Side-chain swaps in an antibody Fv against an HPr domain-containing protein

The target was an HPr domain-containing protein from Spirochaetota.

Target sequence: MVHANVEVRNFAGIHVRPSGLIIQAAGGYPGKISVEGKGMVTDLTNVMGLIAMGLYQGDHVRISVDGPGEDEMLSTLTDLFGKNFDFPPRGE

Starting Fv, with heavy (H:) and light (L:) chains each numbered sequentially: VH: QVQLQQSGPRLVRPSQTLSLTCAISGDSINNEYVSWSWIRQSPSRGLEWLGRTLYHVRWFNYYAVSVKSRITVNPDTSRNQFTLQLNSVTPEDTALYYCARSPEPYFPFEYFDYWGQGTLVTVSS VL: QSALTQPASVSGSPGQSITISCTGTSSDIGDYYYVSWYQQHPDKAPKVLLYDDSKRSSGVSSRFSGSKSGNTASLTISGLQAEDQADYHCSSLLMNGITVFGGGTKLTVL

Structure prediction before any mutation:
């Protein structure tokens, strides 16, 4: 098992679009993932669990990964949670 | 305007590797806000999504469970293209193969707005 | 094997409305999922009609509309025309990054 602490840097926080990317990146992982922040925890199996944490810019999370390729998965999640996303407005 | 141009062999022998290429114009393979997929179609199975590559902080690849052990999708930034490799093919892999782009590749918003012209691949001895 | 169930065929007469269903589960079509719809004429690549359950792609007629209730998405074509005769496919992206299609529906305009 490996873990790291990450500061959320995205200006709008971890809203639906970053959450969707994070959930996909963790999807199908055979091991265990835990993300803890603001007194809440999620295992990244449900996008609403992540959104419900209400993570804003400057919040900290602790990410734990236990399983095959845990170092690579931890690095990926650390990068995604800490990225400042520049999503274009959703088109209409 | 985005265009996807497919190339590759139309006949592949059983047990060999099927290899197809999708060349992109009007967009970049490493555009962080799109994804690139391979989809095939046969009379018996209809449309079947096979896999996707996308770039966001790093390359992510996703594969359909049915082909996960045999498939590789490779982006090539120098040629602005991506390839499908499907190993150990059988006649059941005979299908019309498409590449496609999604302008919203992350959960839950995917849809395929541009498609290649299609390549009919026959797997037969 | 399709994760999403569509009727194999539907038919209608010019000027009528028809509806094509796409049924799945809470894990592929439910509240947190979006469905896209594609029209495919013979010997052509699919063309996106709708995305986000009900949003029309650029250039798609307002005769095409979409809705979703529970685990069933619906494509409705009003004012049916001969050129609407085609195959129609639904699709959804799952949380694990896998995409699924419905089995396809052949629409015949009589």
């Amino acid at each position: 098992m490996v873990h790291a602490n990450v500061e959320v840097r995205n200006f709008a926080g971890i809203h639906v679009r970053p959450s969707g990317l994070i959930i996909q990146a963790a999807g199908g992982y055979p091991g265990k993932i835990s993300v803890e922040g603001k007194g809440m925890v999620t295992d990244l199996t449900n996008v609403m669990g992540l959104i419900a944490m209400g993570l804003y810019q400057g919040d900290h999370v602790r990410i734990s990964v236990d399983g095959p390729g845990e170092d690579e998965m931890l690095s990926t999640l650390t990068d995604l949670f800490g990225k400042n996303f520049d999503f274009p407005p959703r088109g209409e | 305007q985005v265009q996807l141009q497919q190339s590759g062999p139309r006949l592949v022998r059983p047990s060999q590797t099927l290899s197809l290429t999708c060349a992109i114009s009007g967009d970049s393979i490493n555009n962080e806000y799109v994804s690139w997929s391979w989809i095939r179609q046969s009379p018996s199975r209809g449309l079947e999504w096979l896999g996707r590559t996308l770039y966001h902080v790093r390359w992510f690849n996703y594969y359909a469970v049915s082909v996960k052990s045999r498939i590789t999708v490779n982006p090539d930034t120098s040629r602005n293209q991506f390839t499908l490799q499907l190993n150990s093919v059988t006649p059941e892999d005979t299908a019309l193969y498409y590449c496609a782009r999604s302008p919203e590749p992350y959960f839950p918003f995917e849809y395929f707005d541009y498609w290649g012209q299609g390549t009919l691949v026959t797997v037969s001895s | 094997q399709s994760a999403l169930t569509q009727p194999a065929s539907v038919s209608g007469s010019p000027g009528q409305s028809i509806t094509i269903s796409c049924t799945g589960t809470s894990s592929d079509i439910g509240d947190y999922y979006y469905v896209s719809w594609y029209q495919q004429h013979p010997d052509k690549a699919p063309k996106v009609l709708l995305y986000d359950d009900s949003k029309r792609s650029s250039g798609v007629s307002s005769r095409f509309s979409g809705s979703k209730s529970g685990n069933t998405a619906s494509l409705t074509i009003s004012g049916l025309q001969a050129e609407d005769q085609a195959d129609y496919h639904c699709s959804s992206l799952l949380m694990n990054g896998i995409t699924v299609f419905g089995g396809g529906t052949k629409l015949t305009v009589l």

All structures and effects described here were computed rather than measured, and real binding may differ.

Introducing L:Asp52Tyr/L:Met95Gly gave a large decline in predicted binding. L:Asp52 had formed a salt bridge with target Arg90, and L:Met95 had rested against target Asn46. Tyrosine removed the charge and glycine the side chain, but the mutant could not be placed reliably on the target, and either loss might have been responsible.

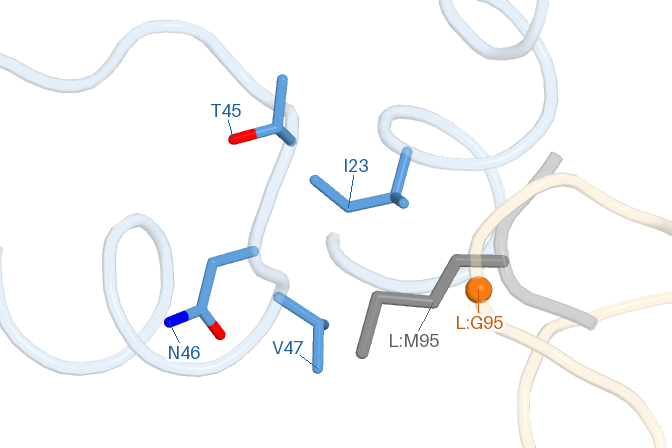
L:Met95Gly beside target Ile23, Thr45, Asn46 and Val47, with the old side chain gray, the new residue orange and the target blue. These views use one predicted model apiece and draw its polar contacts as dashes; the description keeps to bonds found in a majority of the models.

The predicted affinity of H:Tyr106Phe/H:Phe109Gly was greatly diminished versus the running best, still the starting Fv. In CDR-H3, H:Tyr106 had hydrogen-bonded to target Arg17 and lain against Leu21 and Phe87, while H:Phe109 had covered target Arg90. The swaps deleted a hydroxyl and an entire aromatic side chain, and no dependable complex emerged.

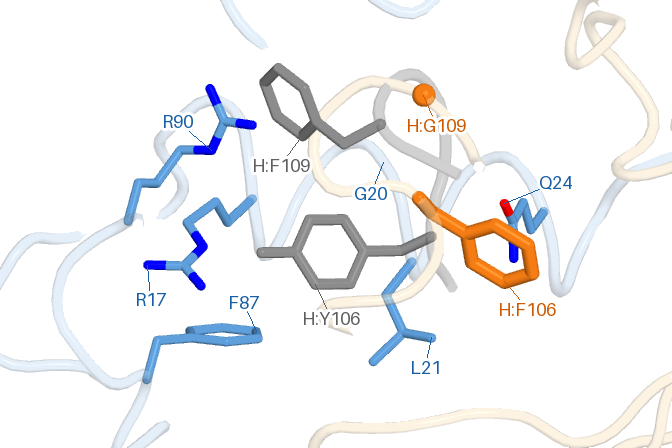
H:Tyr106Phe/H:Phe109Gly laid onto the earlier pose, near target Arg17, Leu21, Phe87 and Arg90.

When H:His56Leu/L:Met95Ser was made, predicted binding went up. In CDR-H2, leucine kept the histidine's contacts with target Leu21, Lys83 and Phe85 and also reached Leu80. The serine in CDR-L3 gave up target Asn46 and only grazed Ile23 and Gln24. A nonpolar side chain plausibly suited the leucine-lined patch better, although neither swap was tested alone. Both were carried forward in the new running best.

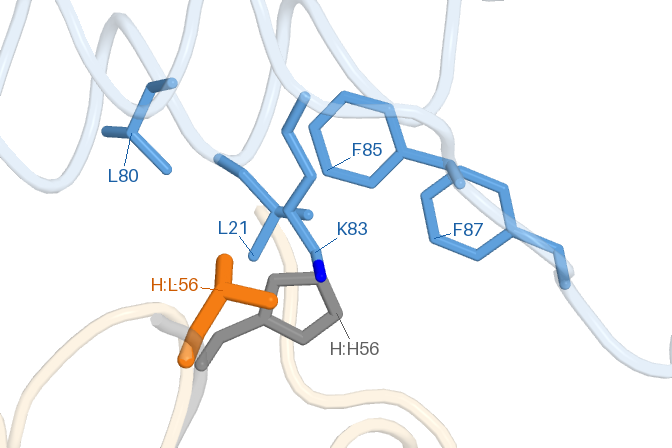
H:His56Leu among target Leu21, Leu80, Lys83, Phe85 and Phe87.

The next change, H:Leu56Ile/H:Tyr106Val, left the modeled hold on the target about the same, and it was not kept. Isoleucine retained target Leu21 and Lys83 but lost Leu80 and Phe85. Valine still touched target Arg17, Leu21 and Phe87 without the hydrogen bond, and H:Glu104 gained a possibly compensating salt bridge to that arginine. The tyrosine hydroxyl thus seemed dispensable here, casting suspicion on H:Phe109Gly in the second mutant.

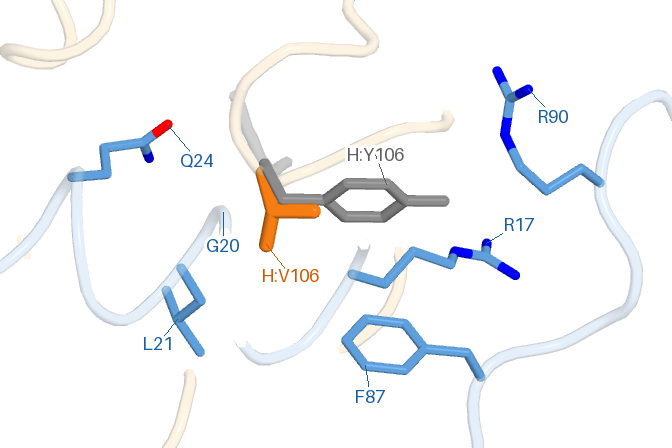
H:Tyr106Val near target Arg17, Gly20, Leu21 and Phe87.

Modeling suggested that, upon H:Glu32Arg/H:Tyr33Leu, the binder lost much of its affinity. In CDR-H1, H:Glu32 had paired with target Lys83, while H:Tyr33 had hydrogen-bonded to the backbone of target Asp86 and leaned on Phe87 and Pro88. No trustworthy arrangement was found for the mutant. Arginine would be expected to repel the lysine, and a leucine side chain could not supply the hydrogen bond.

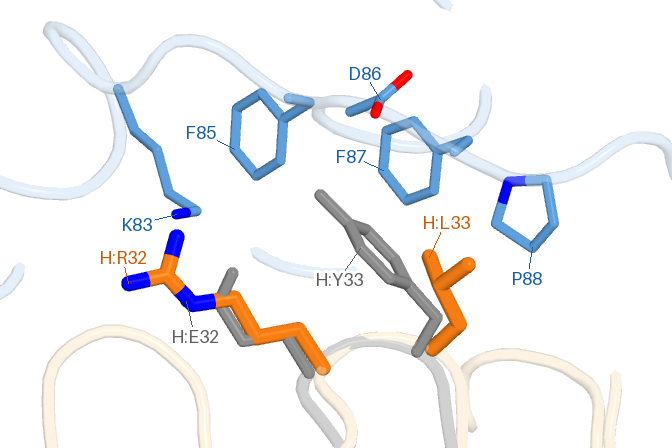
H:Glu32Arg/H:Tyr33Leu laid onto the earlier pose, near target Lys83, Asp86, Phe87 and Pro88.

The short version for H:Glu32Asn/L:Ser95Gly was a prediction of far worse binding, with the bound geometry left uncertain. Neutral asparagine could not preserve the salt bridge to target Lys83. The serine had made little contact, but glycine might have loosened its loop, so the lost charge could not take all the blame.

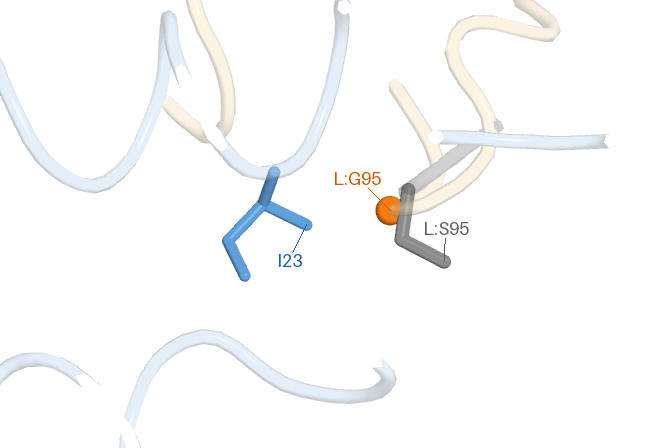
L:Ser95Gly beside target Ile23.

Introducing H:Glu104Leu/L:Ser95Leu brought a steep decline in computed binding and no settled placement of the Fv. H:Glu104 had formed a salt bridge with target Arg90, and leucine probably deprived that arginine of a useful countercharge. Added bulk at L:95, where serine had merely brushed target Ile23 and Gln24, could also have contributed.

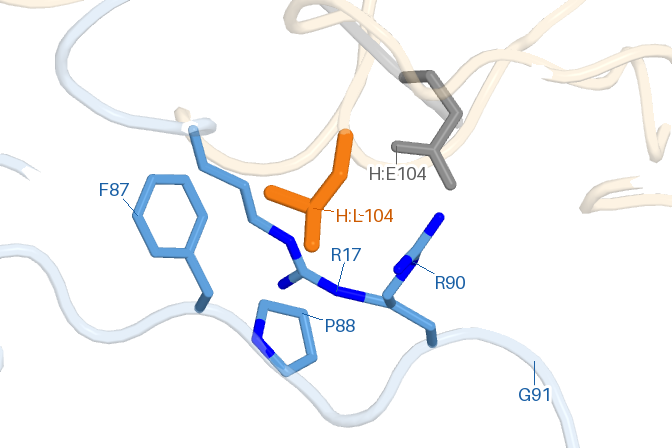
H:Glu104Leu near target Arg17, Phe87, Pro88 and Arg90.

For H:Leu56Ile/H:Val57Ile, predicted affinity improved over the running best, and both swaps were carried forward. H:Ile57 met target Asp79, Leu80 and Lys83, as valine had. H:Ile56 kept target Leu21 and Lys83 while losing Leu80 and Phe85, and H:Phe60 lost target Ala25. These contacts did not explain the gain. Since H:Leu56Ile had already appeared in a neutral mutant, fuller packing by the larger H:Ile57 was one possible reading.

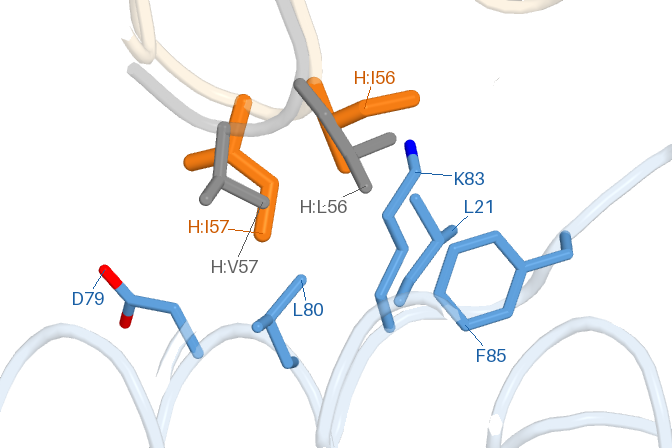
H:Leu56Ile/H:Val57Ile among target Leu21, Asp79, Leu80, Lys83 and Phe85.

When H:Ile57Asp/H:Phe60Ile was made in this new running best, predicted binding went down sharply, and no credible complex was obtained. Aspartate would have put a negative charge beside target Asp79 and nonpolar Leu80, presumably a poor match for both. The other swap removed the ring that had rested on target Thr76.

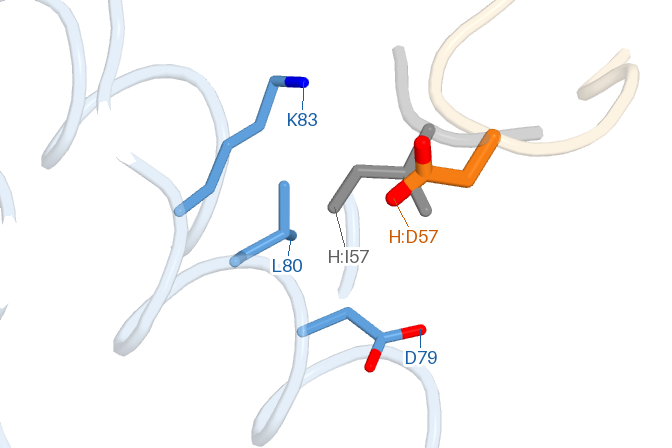
H:Ile57Asp beside target Asp79, Leu80 and Lys83.

The change H:Ile56Phe/H:Ile57Asn made the modeled hold far looser and left the orientation of the Fv unresolved. Together the isoleucines had covered target Leu21, Asp79, Leu80 and Lys83. Phenylalanine may have been too bulky for its site, or asparagine too polar for a surface that had accepted valine and isoleucine.

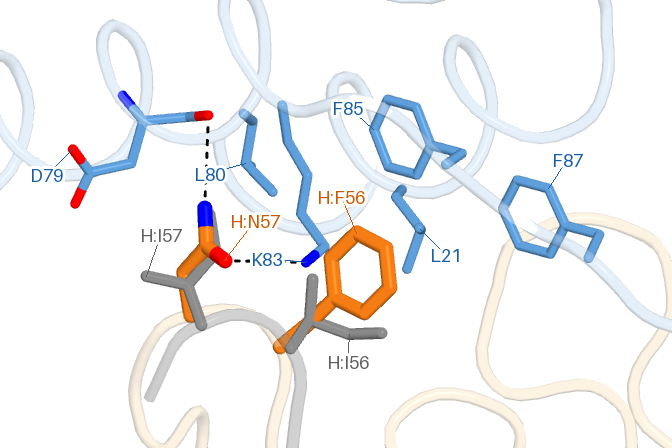
H:Ile56Phe/H:Ile57Asn among target Leu21, Asp79, Leu80, Lys83 and Phe85.

Upon H:Ile56Leu/L:Tyr32Asp, modeling suggested a large loss of affinity. Leucine kept target Leu21 and Lys83 and regained Leu80. In CDR-L1, however, tyrosine had lain across target Val47 and Met48, whereas aspartate scarcely reached the methionine. Because H:Leu56 had served in an earlier running best, the likelier cause was a short, charged side chain facing this hydrophobic patch.

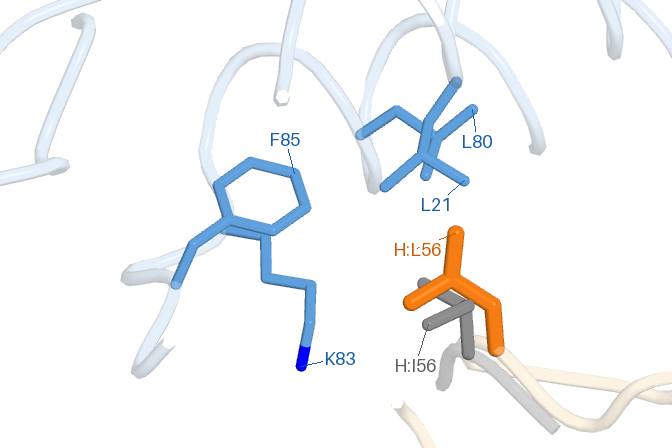
H:Ile56Leu among target Leu21, Leu80, Lys83 and Phe85.

For H:Ile57Val/H:Phe107Gly, the forecast, in short, was much worse binding, without a well-defined complex. Valine had previously made the same contacts as isoleucine and been tolerated, which pointed toward the glycine. H:Phe107 had fitted against target Gly20, Gln24 and Val47, with a backbone hydrogen bond to the glutamine. Glycine removed the ring and perhaps made that backbone too mobile.

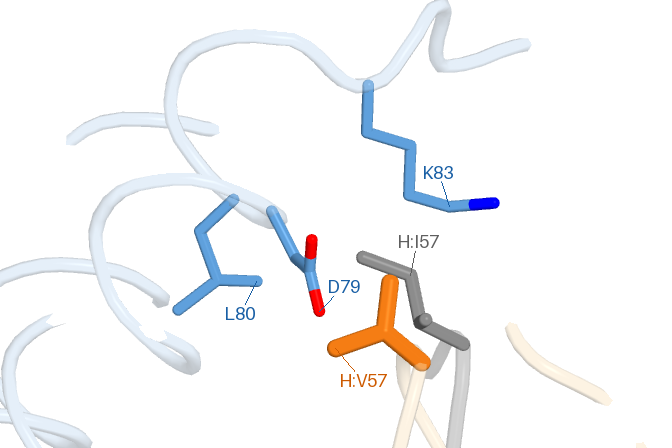
H:Ile57Val beside target Asp79, Leu80 and Lys83.

Introducing H:Tyr33Glu/L:Ser95Ile produced a large decline in expected binding, and the new contacts could not be assigned. Glutamate replaced the ring that had lain along target Asp86, Phe87 and Pro88, and might have been repelled by the aspartate. Isoleucine enlarged a side chain that had only skimmed target Ile23, Gln24 and Gly27. Both replacements of H:Tyr33 had now fared badly, though neither was isolated.

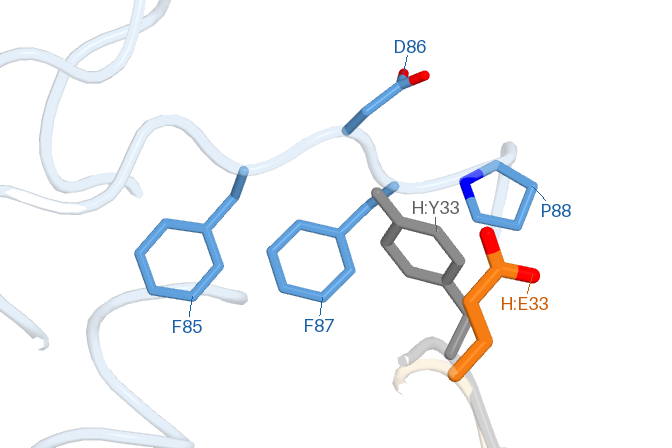
H:Tyr33Glu beside target Phe85, Asp86, Phe87 and Pro88.

The predicted affinity of L:Tyr32Phe/L:Lys55Ser was diminished versus the running best. Despite keeping a ring, phenylalanine no longer stayed against target Val47 and Met48, hinting that the hydroxyl helped position it. Serine lost the lysine's faint contact with target Arg90, Gly91 and Glu92, and H:Phe107 also lost its packing against target Gln24.

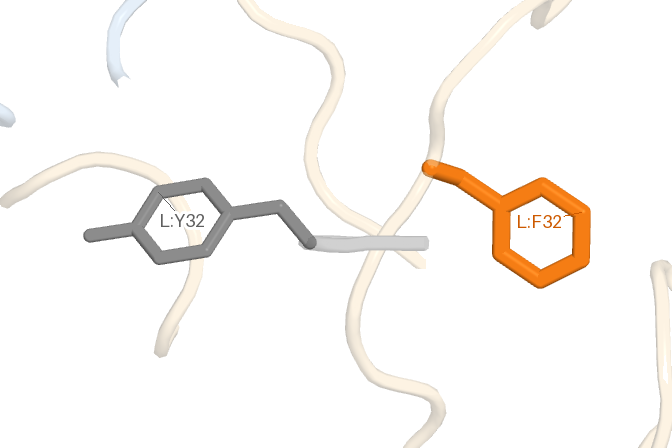
L:Tyr32Phe with the old binder laid onto the new pose and no target residue close enough to be drawn.

When H:Phe109Leu/L:Lys55Leu was made, predicted binding dropped steeply. H:Leu109 kept target Arg90 but lost Val16, L:Leu55 made no lasting contact, and H:Phe107 again lost its packing against target Gln24. H:Glu104 gained a salt bridge to target Arg17 and packing against Arg90, evidently too little to compensate. As with the earlier glycine, the result was consistent with a need for the ring at H:109.

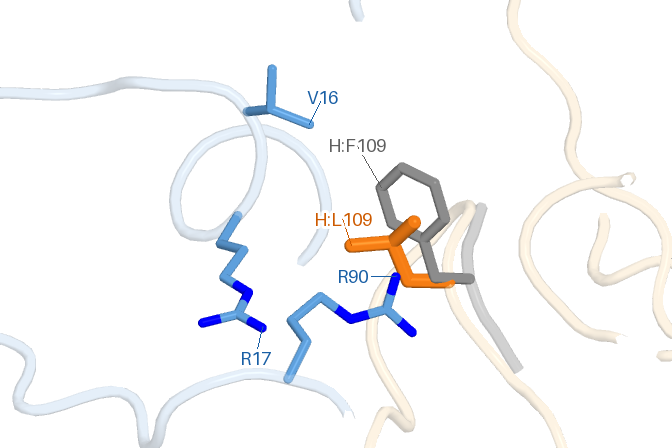
H:Phe109Leu near target Val16, Arg17 and Arg90.

The best design overall was the eighth mutant, which differed from the start by H:His56Ile/H:Val57Ile/L:Met95Ser. It ranked far above the starting Fv in predicted binding, and its interface was modeled with moderate confidence.

Final sequence: VH: QVQLQQSGPRLVRPSQTLSLTCAISGDSINNEYVSWSWIRQSPSRGLEWLGRTLYIIRWFNYYAVSVKSRITVNPDTSRNQFTLQLNSVTPEDTALYYCARSPEPYFPFEYFDYWGQGTLVTVSS VL: QSALTQPASVSGSPGQSITISCTGTSSDIGDYYYVSWYQQHPDKAPKVLLYDDSKRSSGVSSRFSGSKSGNTASLTISGLQAEDQADYHCSSLLSNGITVFGGGTKLTVL

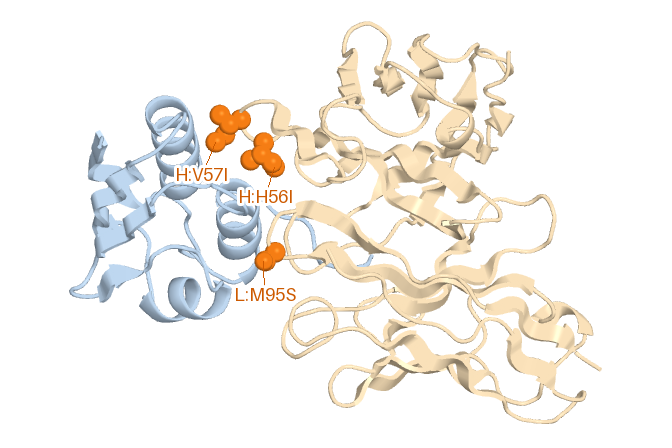
The whole final complex, with the target pale blue, the binder pale orange and the side chains of H:Ile56, H:Ile57 and L:Ser95 as orange spheres.

The predictions favored medium-sized aliphatic side chains at H:56 and H:57, against the target surface formed by Leu21, Leu80 and Lys83. They favored acidic partners for the target's basic residues, with H:Glu32 facing Lys83 and both H:Glu104 and L:Asp52 facing Arg90. Aromatic rings carried much of the remaining interface: H:Tyr33 on the target loop from Asp86 to Pro88, H:Phe107 at target Gly20 and Gln24, H:Phe109 at target Val16 and Arg90, and L:Tyr32 at target Val47 and Met48. Position H:106 appeared more forgiving, and serine sufficed at L:95.

The predictions disfavored neutralizing or reversing those acidic charges, trimming those aromatic side chains, and placing a polar residue at H:57 or an acid at L:32. Since every mutant combined two swaps, each preference for a single position remained an inference.